# Fitting a Minibinder to the Helices of FlgN

How does a small protein cover a long, greasy surface that is interrupted by charges? That was the problem posed by this site on FlgN, a bacterial flagellar export chaperone. Its helices displayed leucines and isoleucines, which favor burial, among arginines, glutamines and acids, which need water or a polar partner.

The target sequence was: MPETHSETAATIARILADLIAEHETLLQAARAHRAALARADRAAIAEAIRAQADSIERIRDLDTLRRNTFGQTISVLDLAATLPDAPRRRVLELAARLREIIQSVRDEQNIVAIASQSLLAHMEGMLQQVAARLNHAGTYGRLGRVDACSTVVSGIDLTR

The starting minibinder, 63 residues long, was: MISKSEKKNLEKYIFVGIFLLYILLDLFKFLDDDDDDDVEEIKAAIKELIAALEEFEKEQKKK

Co-folded model of the target and the binder:
Amino acid sequence: MPETHSETAATIARILADLIAEHETLLQAARAHRAALARADRAAIAEAIRAQADSIERIRDLDTLRRNTFGQTISVLDLAATLPDAPRRRVLELAARLREIIQSVRDEQNIVAIASQSLLAHMEGMLQQVAARLNHAGTYGRLGRVDACSTVVSGIDLTR
Amino acid sequence: MISKSEKKNLEKYIFVGIFLLYILLDLFKFLDDDDDDDVEEIKAAIKELIAALEEFEKEQKKK
């Protein structure tokens, strides 16, 4: 009966489309976060973090819905294999689009994470310098290096 | 000097980043992209963010 396959395909496609839309929203917020960091705009940074947190929570809810609806171990290829040709092509096109946007989100997150590490290393460098004057450089075993700040600083400067 | 609200924003961002990376691991598995390189990069990023959060919290406890 094609009606059961049609309902399953529509549900898969809606979840994928919603995931795509929320990842696009997240990507825009991450880009706004990066831009706010570059100009040291504290209010914009806080807003970008809030927007990212809101979007991530909706993505988590959609991913939970996916797992509860279709199972925790099934892949999109397995789901698509149960569908007639036209709905299968549509589901696979949406999955490819989702993969692309996730990679963009990951790339942007990676840039912001590097900026965050550079800020922490800058703060630790100041503490390390004070500690060296008072006693041993007790590293500081996580980062342990002052030069980590200089590797990233030229593009992103979060000091006043 | 970084204000207390700026430190709180940085801590929140680190939490949010860790959360996102765990969700992305789950989504990569669903999209049948459990290839070693992508997954290992995300796992390494999670470990680095957790370490950064632990260091940040240690500084807060010292006042």
């Amino acid at each position: 009966m094609p009606e059961t396959h049609s309902e399953t395909a529509a549900t898969i496609a809606r979840i994928l489309a919603d995931l795509i839309a929320e990842h696009e929203t997240l990507l825009q917020a991450a880009r706004a976060h990066r831009a706010a960091l570059a100009r040291a705009d504290r209010a914009a940074i806080a807003e970008a973090i809030r927007a990212q947190a809101d979007s991530i929570e909706r993505i988590r809810d959609l991913d939970t819905l996916r797992r509860n609806t279709f199972g925790q171990t099934i892949s999109v290829l397995d789901l698509a294999a149960t569908l007639p040709d036209a709905p299968r092509r549509r589901v696979l096109e949406l999955a490819a689009r989702l993969r692309e946007i996730i990679q963009s989100v990951r790339d942007e997150q990676n840039i912001v994470a590097i900026a965050s590490q550079s800020l922490l290393a800058h703060m630790e460098g100041m503490l390390q310098q004070v500690a060296a004057r008072l006693n041993h450089a007790g590293t500081y075993g996580r980062l342990g290096r002052v030069d980590a700040c200089s590797t990233v600083v030229s593009g992103i400067d979060l000091t006043r | 000097m970084i204000s207390k609200s700026e430190k709180k924003n940085l801590e929140k961002y680190i939490f949010v980043g860790i959360f996102l990376l765990y969700i992305l691991l789950d989504l990569f598995k669903f999209l049948d992209d459990d290839d070693d390189d992508d997954v290992e990069e995300i796992k390494a990023a999670i470990k680095e963010l957790i370490a950064a959060l632990e260091e940040f919290e240690k500084e807060q406890k010292k006042k």

In each round, a script made substitutions in the best design so far, the current lead. All the structures and binding effects here were predicted by computation, and none was measured.

## F56V

Predicted binding after F56V was on par with that of the starting design, which stayed the lead. The binder's Phe56 had only grazed the target's Leu120, and valine sat against it more closely to no evident benefit.

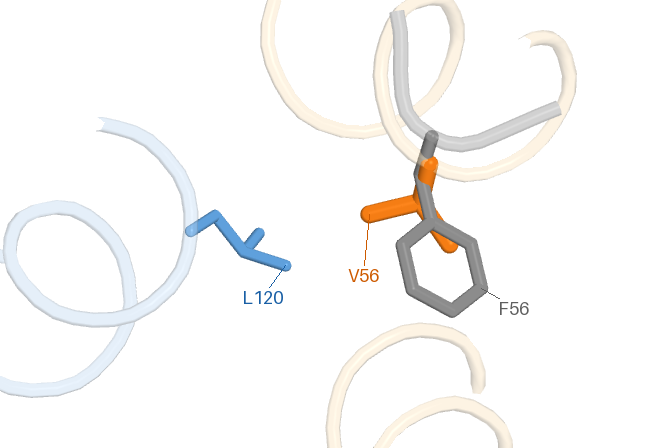
F56V beside the target's Leu120, with the old side chain gray, the new one orange and the target blue. These views use one predicted model apiece and draw its polar contacts as dashes; the text counts only contacts that most of the models share.

## G17H+L27M+L31D

The predicted outcome for G17H+L27M+L31D, against the current lead, was a large loss. The variant could not be placed reliably. The binder's Leu31 had rested on the target's Ala95, Leu98 and Arg99, so burying a carboxylate there may have been costly, though no substitution was isolated.

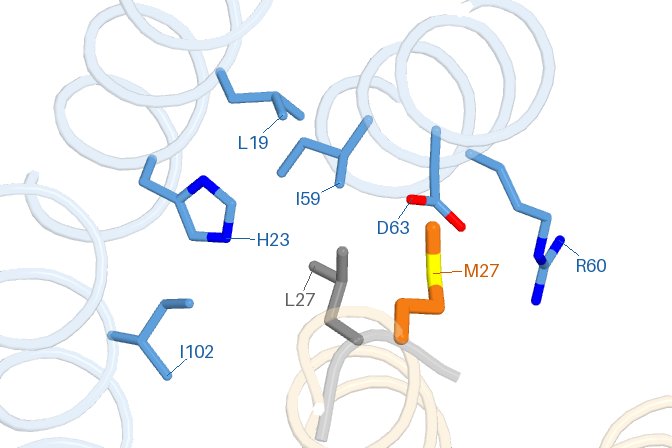
L27M among the target's Leu19, Asp63 and Ile102.

## E6W

The E6W variant outperformed the current lead in predicted binding and was carried forward. The binder's Glu6 had formed a salt bridge with the target's Arg42. Tryptophan kept touching that arginine and also reached the target's Ala40, Ile45, Leu119 and Met123, while the binder's Lys7 gained a salt bridge to the target's Glu124. Covering this largely nonpolar patch with a broad ring was probably worth more than the original charge pair.

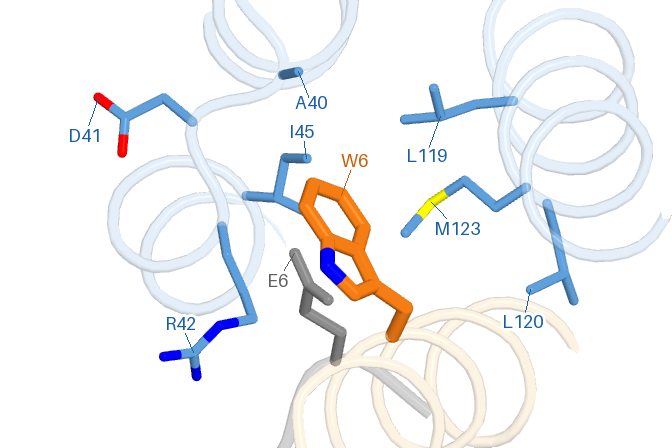
E6W with the target's Ala40, Arg42, Ile45, Leu119 and Met123.

## L27I

Modelled binding after L27I was level with the current lead, so leucine stayed. The binder's Leu27 had touched the target's Leu19, Asp63 and Ile102. Isoleucine kept only Asp63, suggesting that the other contacts were dispensable.

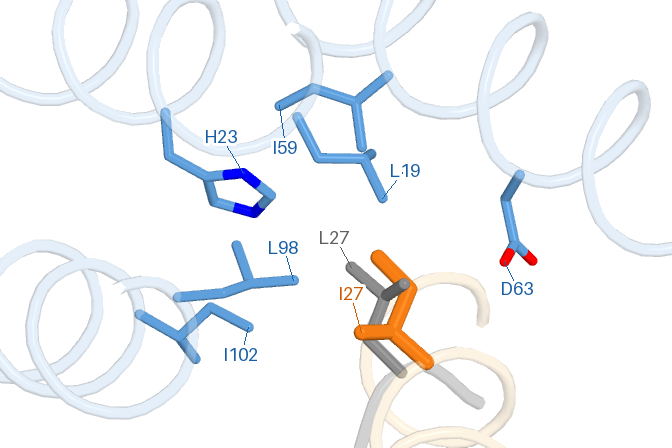
L27I near the target's Leu19, Asp63 and Ile102.

## W6G+L24W+I42Y

For W6G+L24W+I42Y, the computed outcome was a loss relative to the current lead. The binder's Trp24 and Tyr42 added hydrogen bonds to the target's His23 and Arg106, respectively, but glycine abandoned the patch under the binder's Trp6, and the pose shifted. Losing that ring plausibly outweighed the additions.

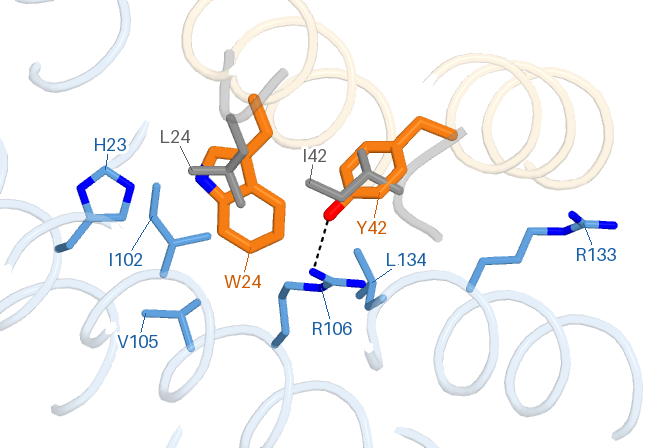
L24W and I42Y with the target's His23, Ile102, Arg106 and Leu134.

## N9L+D26S+A45S

The N9L+D26S+A45S variant paralleled the current lead in predicted binding and was not kept. The binder's Ser26 replaced salt bridges to the target's Arg66 and Arg67 with hydrogen bonds to its Asp63 and Arg66. Removing a negative charge near Asp63 may have balanced that trade. The binder's Leu9, like the asparagine before it, lay against the target's Ala46 and Ile49.

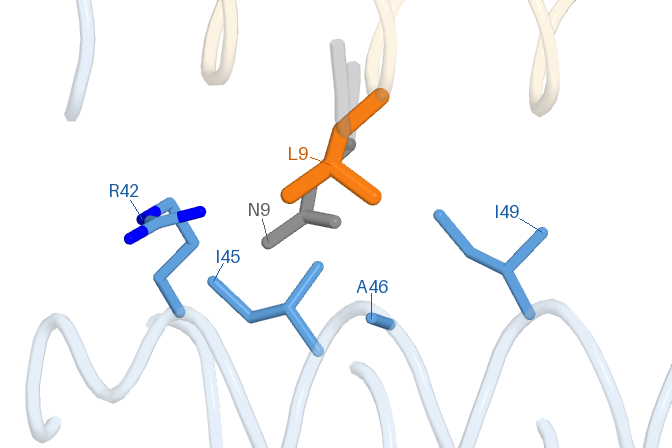
N9L beside the target's Arg42, Ile45, Ala46 and Ile49.

## F28L

Expected binding after F28L was far worse than that of the current lead, and no dependable pose emerged. The binder's Phe28 had leaned on the target's Ile102. Leucine is also hydrophobic, so the ring's size or shape probably mattered, although that contact hardly explained so large an effect.

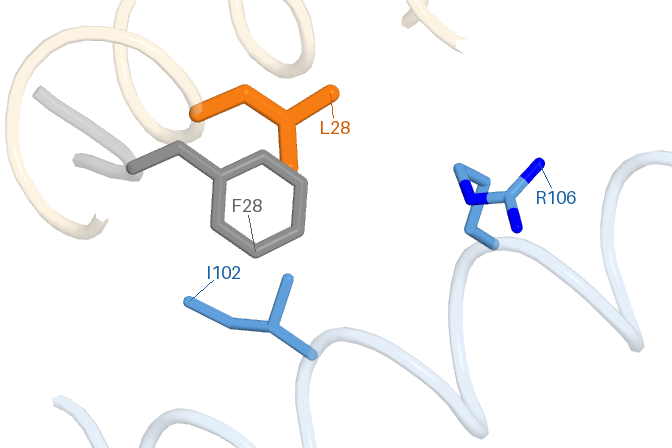
F28L, laid onto the earlier pose, near the target's Ile102 and Arg106.

## L20F+D26Y+F56T

The predicted outcome for L20F+D26Y+F56T was a wash, leaving the current lead in place. The binder's Phe20 retained leucine's contacts and added the target's His23 and Val105. The binder's Tyr26 gave up the salt bridges and lay against the target's Arg67, so gains and losses may have cancelled.

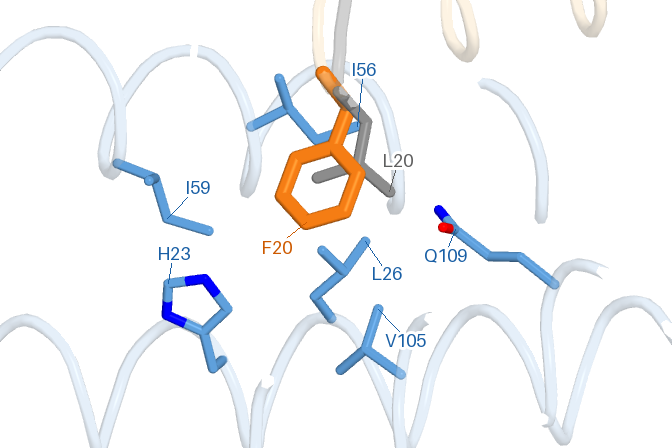
L20F among the target's His23, Leu26, Ile56, Val105 and Gln109.

## S5D+L21I+L27A

The S5D+L21I+L27A variant matched the current lead in computed binding and was set aside. The binder's Asp5 gained a salt bridge to the target's Arg42, its Ala27 lost nearly all of leucine's contacts, and the pose moved. Bulk at position 27 again appeared negotiable.

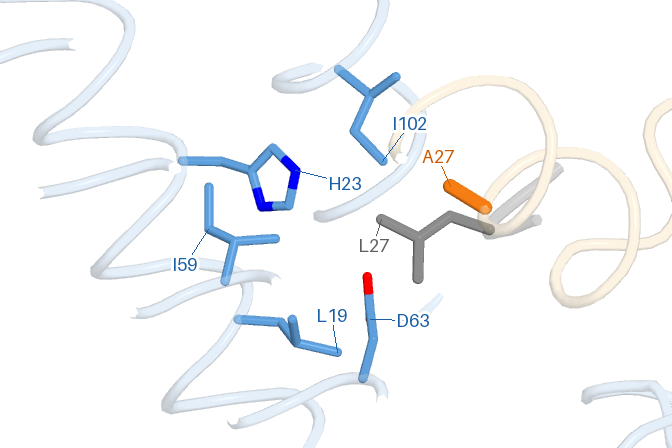
L27A near the target's Leu19, Asp63 and Ile102.

## D26I

After D26I, predicted binding was far worse than that of the current lead. The salt bridges to the target's Arg66 and Arg67 vanished, isoleucine found no lasting partner, and the binder shifted, losing contacts as far away as its Trp6. Since serine and tyrosine had been tolerated in combinations, this charged patch may call for a polar group more than for a charge.

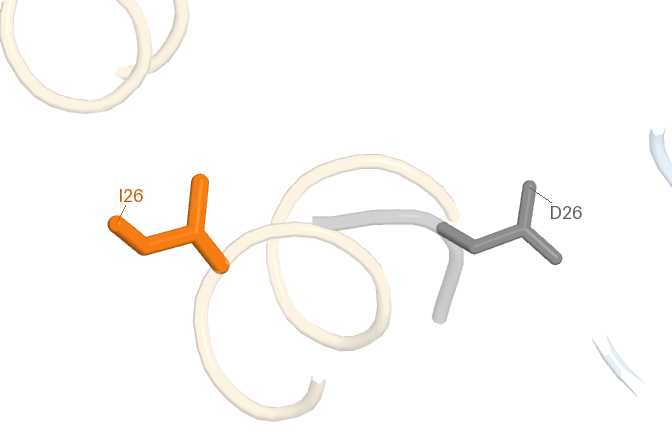
D26I, with the old binder laid onto the new pose and no target residue close enough to draw.

## Y13F+F30Y+E41D

With the current lead as the comparison, Y13F+F30Y+E41D gave a large predicted loss. No trustworthy pose remained. The binder's Tyr13 had hydrogen-bonded to the backbone of the target's Gln109, and its Phe30 had nestled against the target's Val76 and Leu79. Removing one hydroxyl or burying another could have hurt, as could shortening the binder's Glu41, which had paired with the target's Arg106.

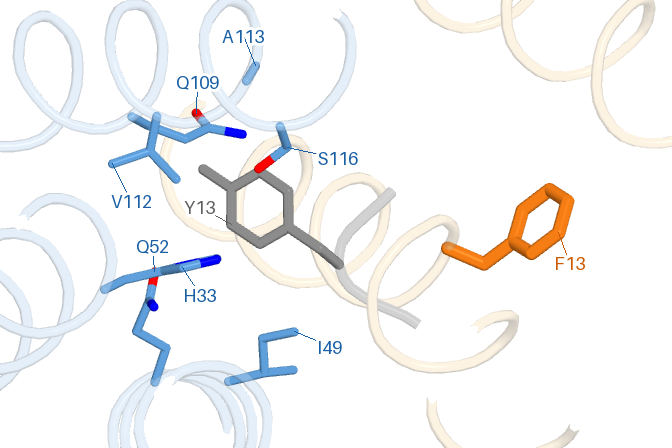
Y13F, laid onto the earlier pose, with the target's His33, Ile49, Gln109 and Val112.

## I23L

The I23L variant's modelled binding paralleled that of the current lead, which stood. Leucine preserved the contact with the target's Arg60 and added its Ile56, a conservative exchange with no clear advantage.

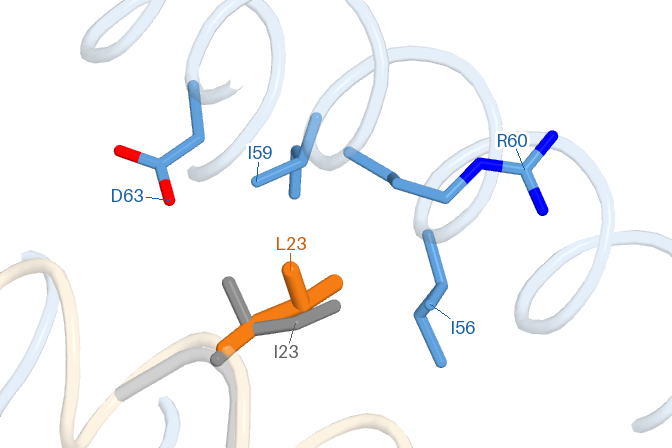
I23L beside the target's Ile56 and Arg60.

## Y13L

Predicted binding after Y13L was on par with the current lead, and tyrosine stayed. Leucine still touched the target's His33 and Val112 but lost its Ile49, Ala113 and the Gln109 hydrogen bond. That bond therefore seemed inessential, though new links from the binder's Asp38 to the target's Gln103 and Arg106 may have compensated.

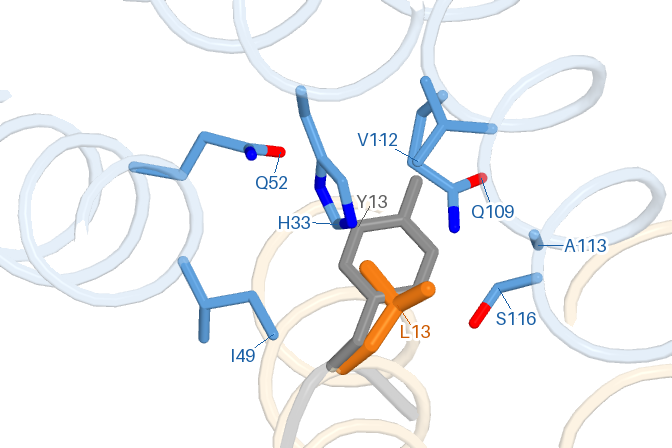
Y13L with the target's His33, Ile49, Gln109 and Val112.

## I23W+F30A+D32Y

The computed outcome for I23W+F30A+D32Y was a large loss against the current lead, with no reliable placement. The binder's Phe30 had fitted among the target's Arg66, Ser75, Val76 and Leu79, making a backbone hydrogen bond with Val76. Alanine would probably leave that space unfilled, but the other substitutions might share the blame.

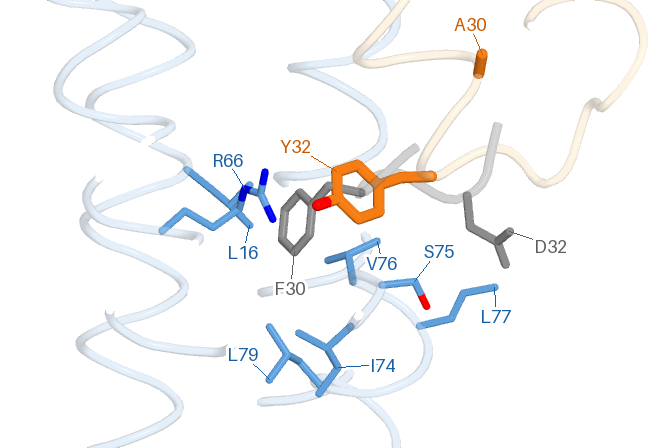
F30A and D32Y, laid onto the earlier pose, near the target's Arg66, Val76, Leu77 and Leu79.

## V16W

The V16W variant ran even with the current lead in expected binding and was not adopted. Tryptophan extended beyond the target's Ala53 to its Ile56 and Glu57, while the binder's Lys12 lost touch with the target's Ile49. A wider footprint brought no net reward here.

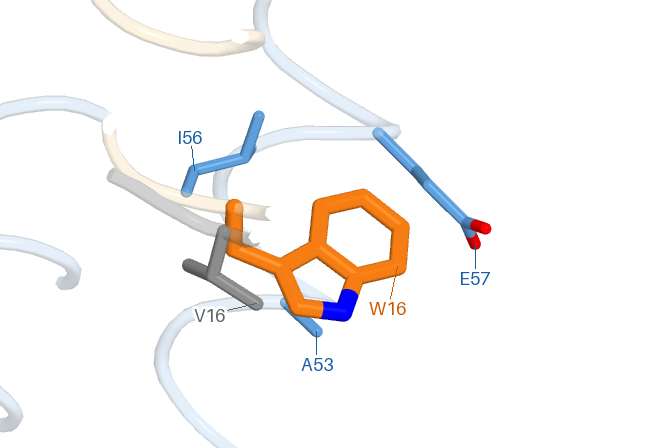
V16W with the target's Ala53, Ile56 and Glu57.

## K7R

Computed binding after K7R was comparable to that of the current lead, so lysine remained. Both side chains lay on the target's Leu120 and paired with its Glu124, as one would expect of long, positively charged residues.

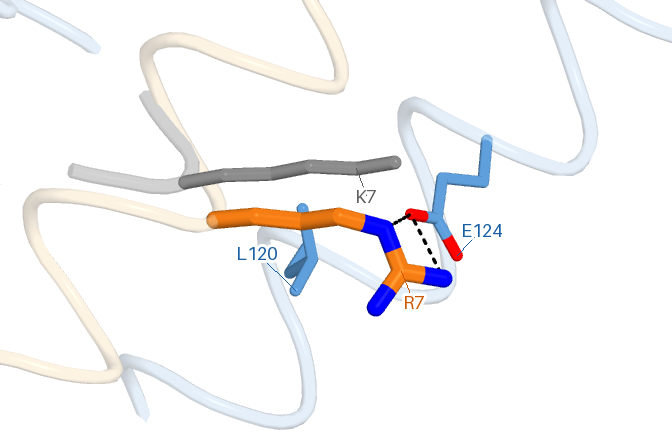
K7R beside the target's Leu120 and Glu124.

## S3N

For S3N, the predicted outcome was a wash, and the current lead held. The binder's Ser3, in a loop, had just brushed the target's Glu124. Asparagine made fuller contact, perhaps too peripheral to matter.

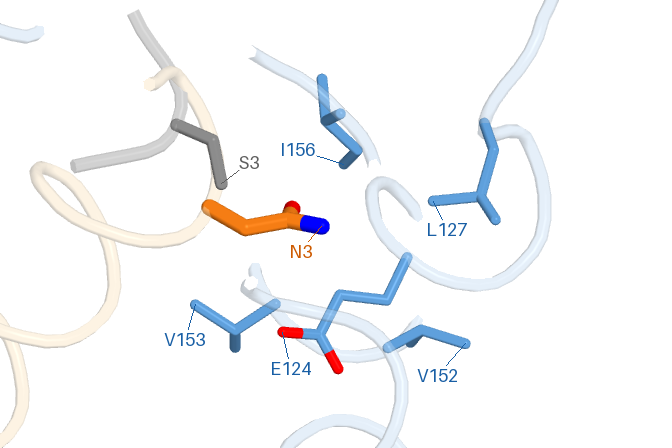
S3N near the target's Glu124 and Leu127.

## Y13H+I23V+E41G

The Y13H+I23V+E41G variant outperformed the current lead in predicted binding and replaced it. The binder's His13 kept tyrosine's packing partners and hydrogen-bonded to the target's Gln109, while its Val23 still touched the target's Arg60.

The binder's Gly41 surrendered a salt bridge to the target's Arg106, but its Leu24 now met that arginine and its Asp38 hydrogen-bonded to the target's Gln103. A compact polar ring may suit the mixed surroundings of position 13, although no single substitution could be credited.

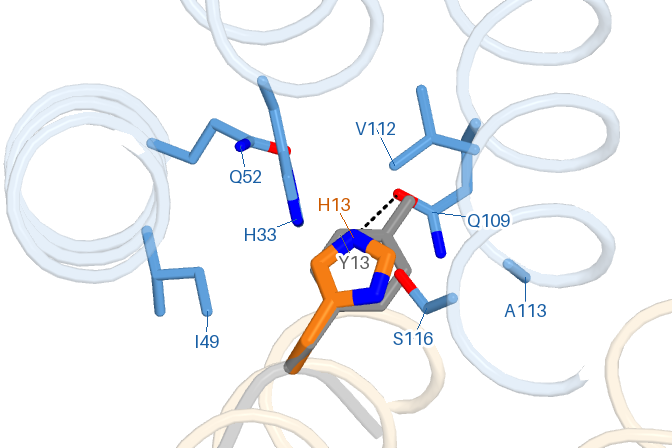
Y13H among the target's His33, Ile49, Gln109, Val112 and Ala113.

## L49M

Modelled binding after L49M was worse than that of the current lead. The binder's Leu49, on its second helix, had skimmed the target's Gln109, Ala113 and Gln117, whereas methionine settled against Ala113. These contacts did not explain the loss.

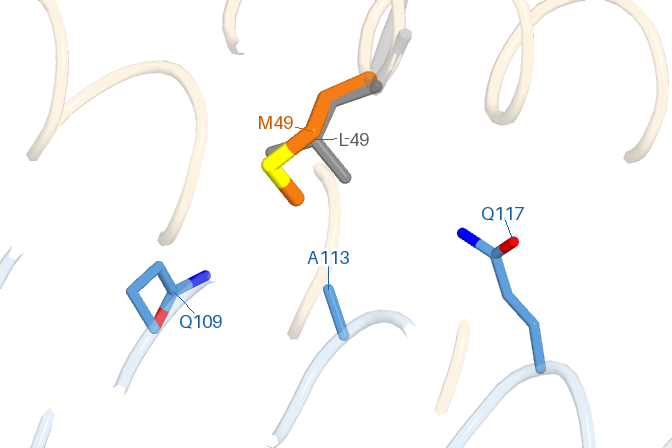
L49M near the target's Gln109, Ala113 and Gln117.

## E6W+Y13H+I23V+E41G

The best design overall carried E6W+Y13H+I23V+E41G. It was predicted to bind better than the start, with a confidently modelled interface.

Its sequence was: MISKSWKKNLEKHIFVGIFLLYVLLDLFKFLDDDDDDDVEGIKAAIKELIAALEEFEKEQKKK

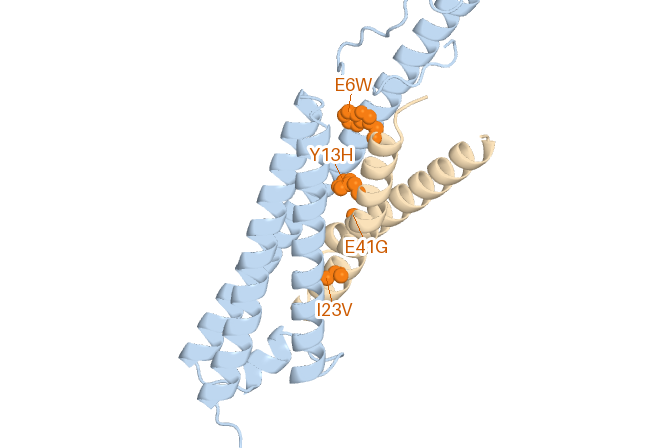
The final complex, with the target pale blue, the binder pale orange and side chains that differ from the start as orange spheres.

So what did FlgN want from a binder? The predictions favored a long, largely hydrophobic helix with aromatic residues near both ends. The clearest gain came from tryptophan at binder position 6, covering the patch around the target's Ile45, Leu119 and Met123. At the other end, they favored Phe28 against the target's Ile102 and Phe30 beside its Val76, followed by the binder's Leu31, though positions 30 and 31 were changed only in combinations.

Between those ends, the predictions favored a hydrogen-bonding side chain at binder position 26, facing the target's Asp63, Arg66 and Arg67, and the binder's His13 together with Val23 and Gly41. Binder positions 16, 20, 23 and 27 accepted some other nonpolar residues without improving. The changes to avoid were removing the rings at positions 6, 28 and 30, placing isoleucine at 26 or methionine at 49, and probably burying a charge at 31.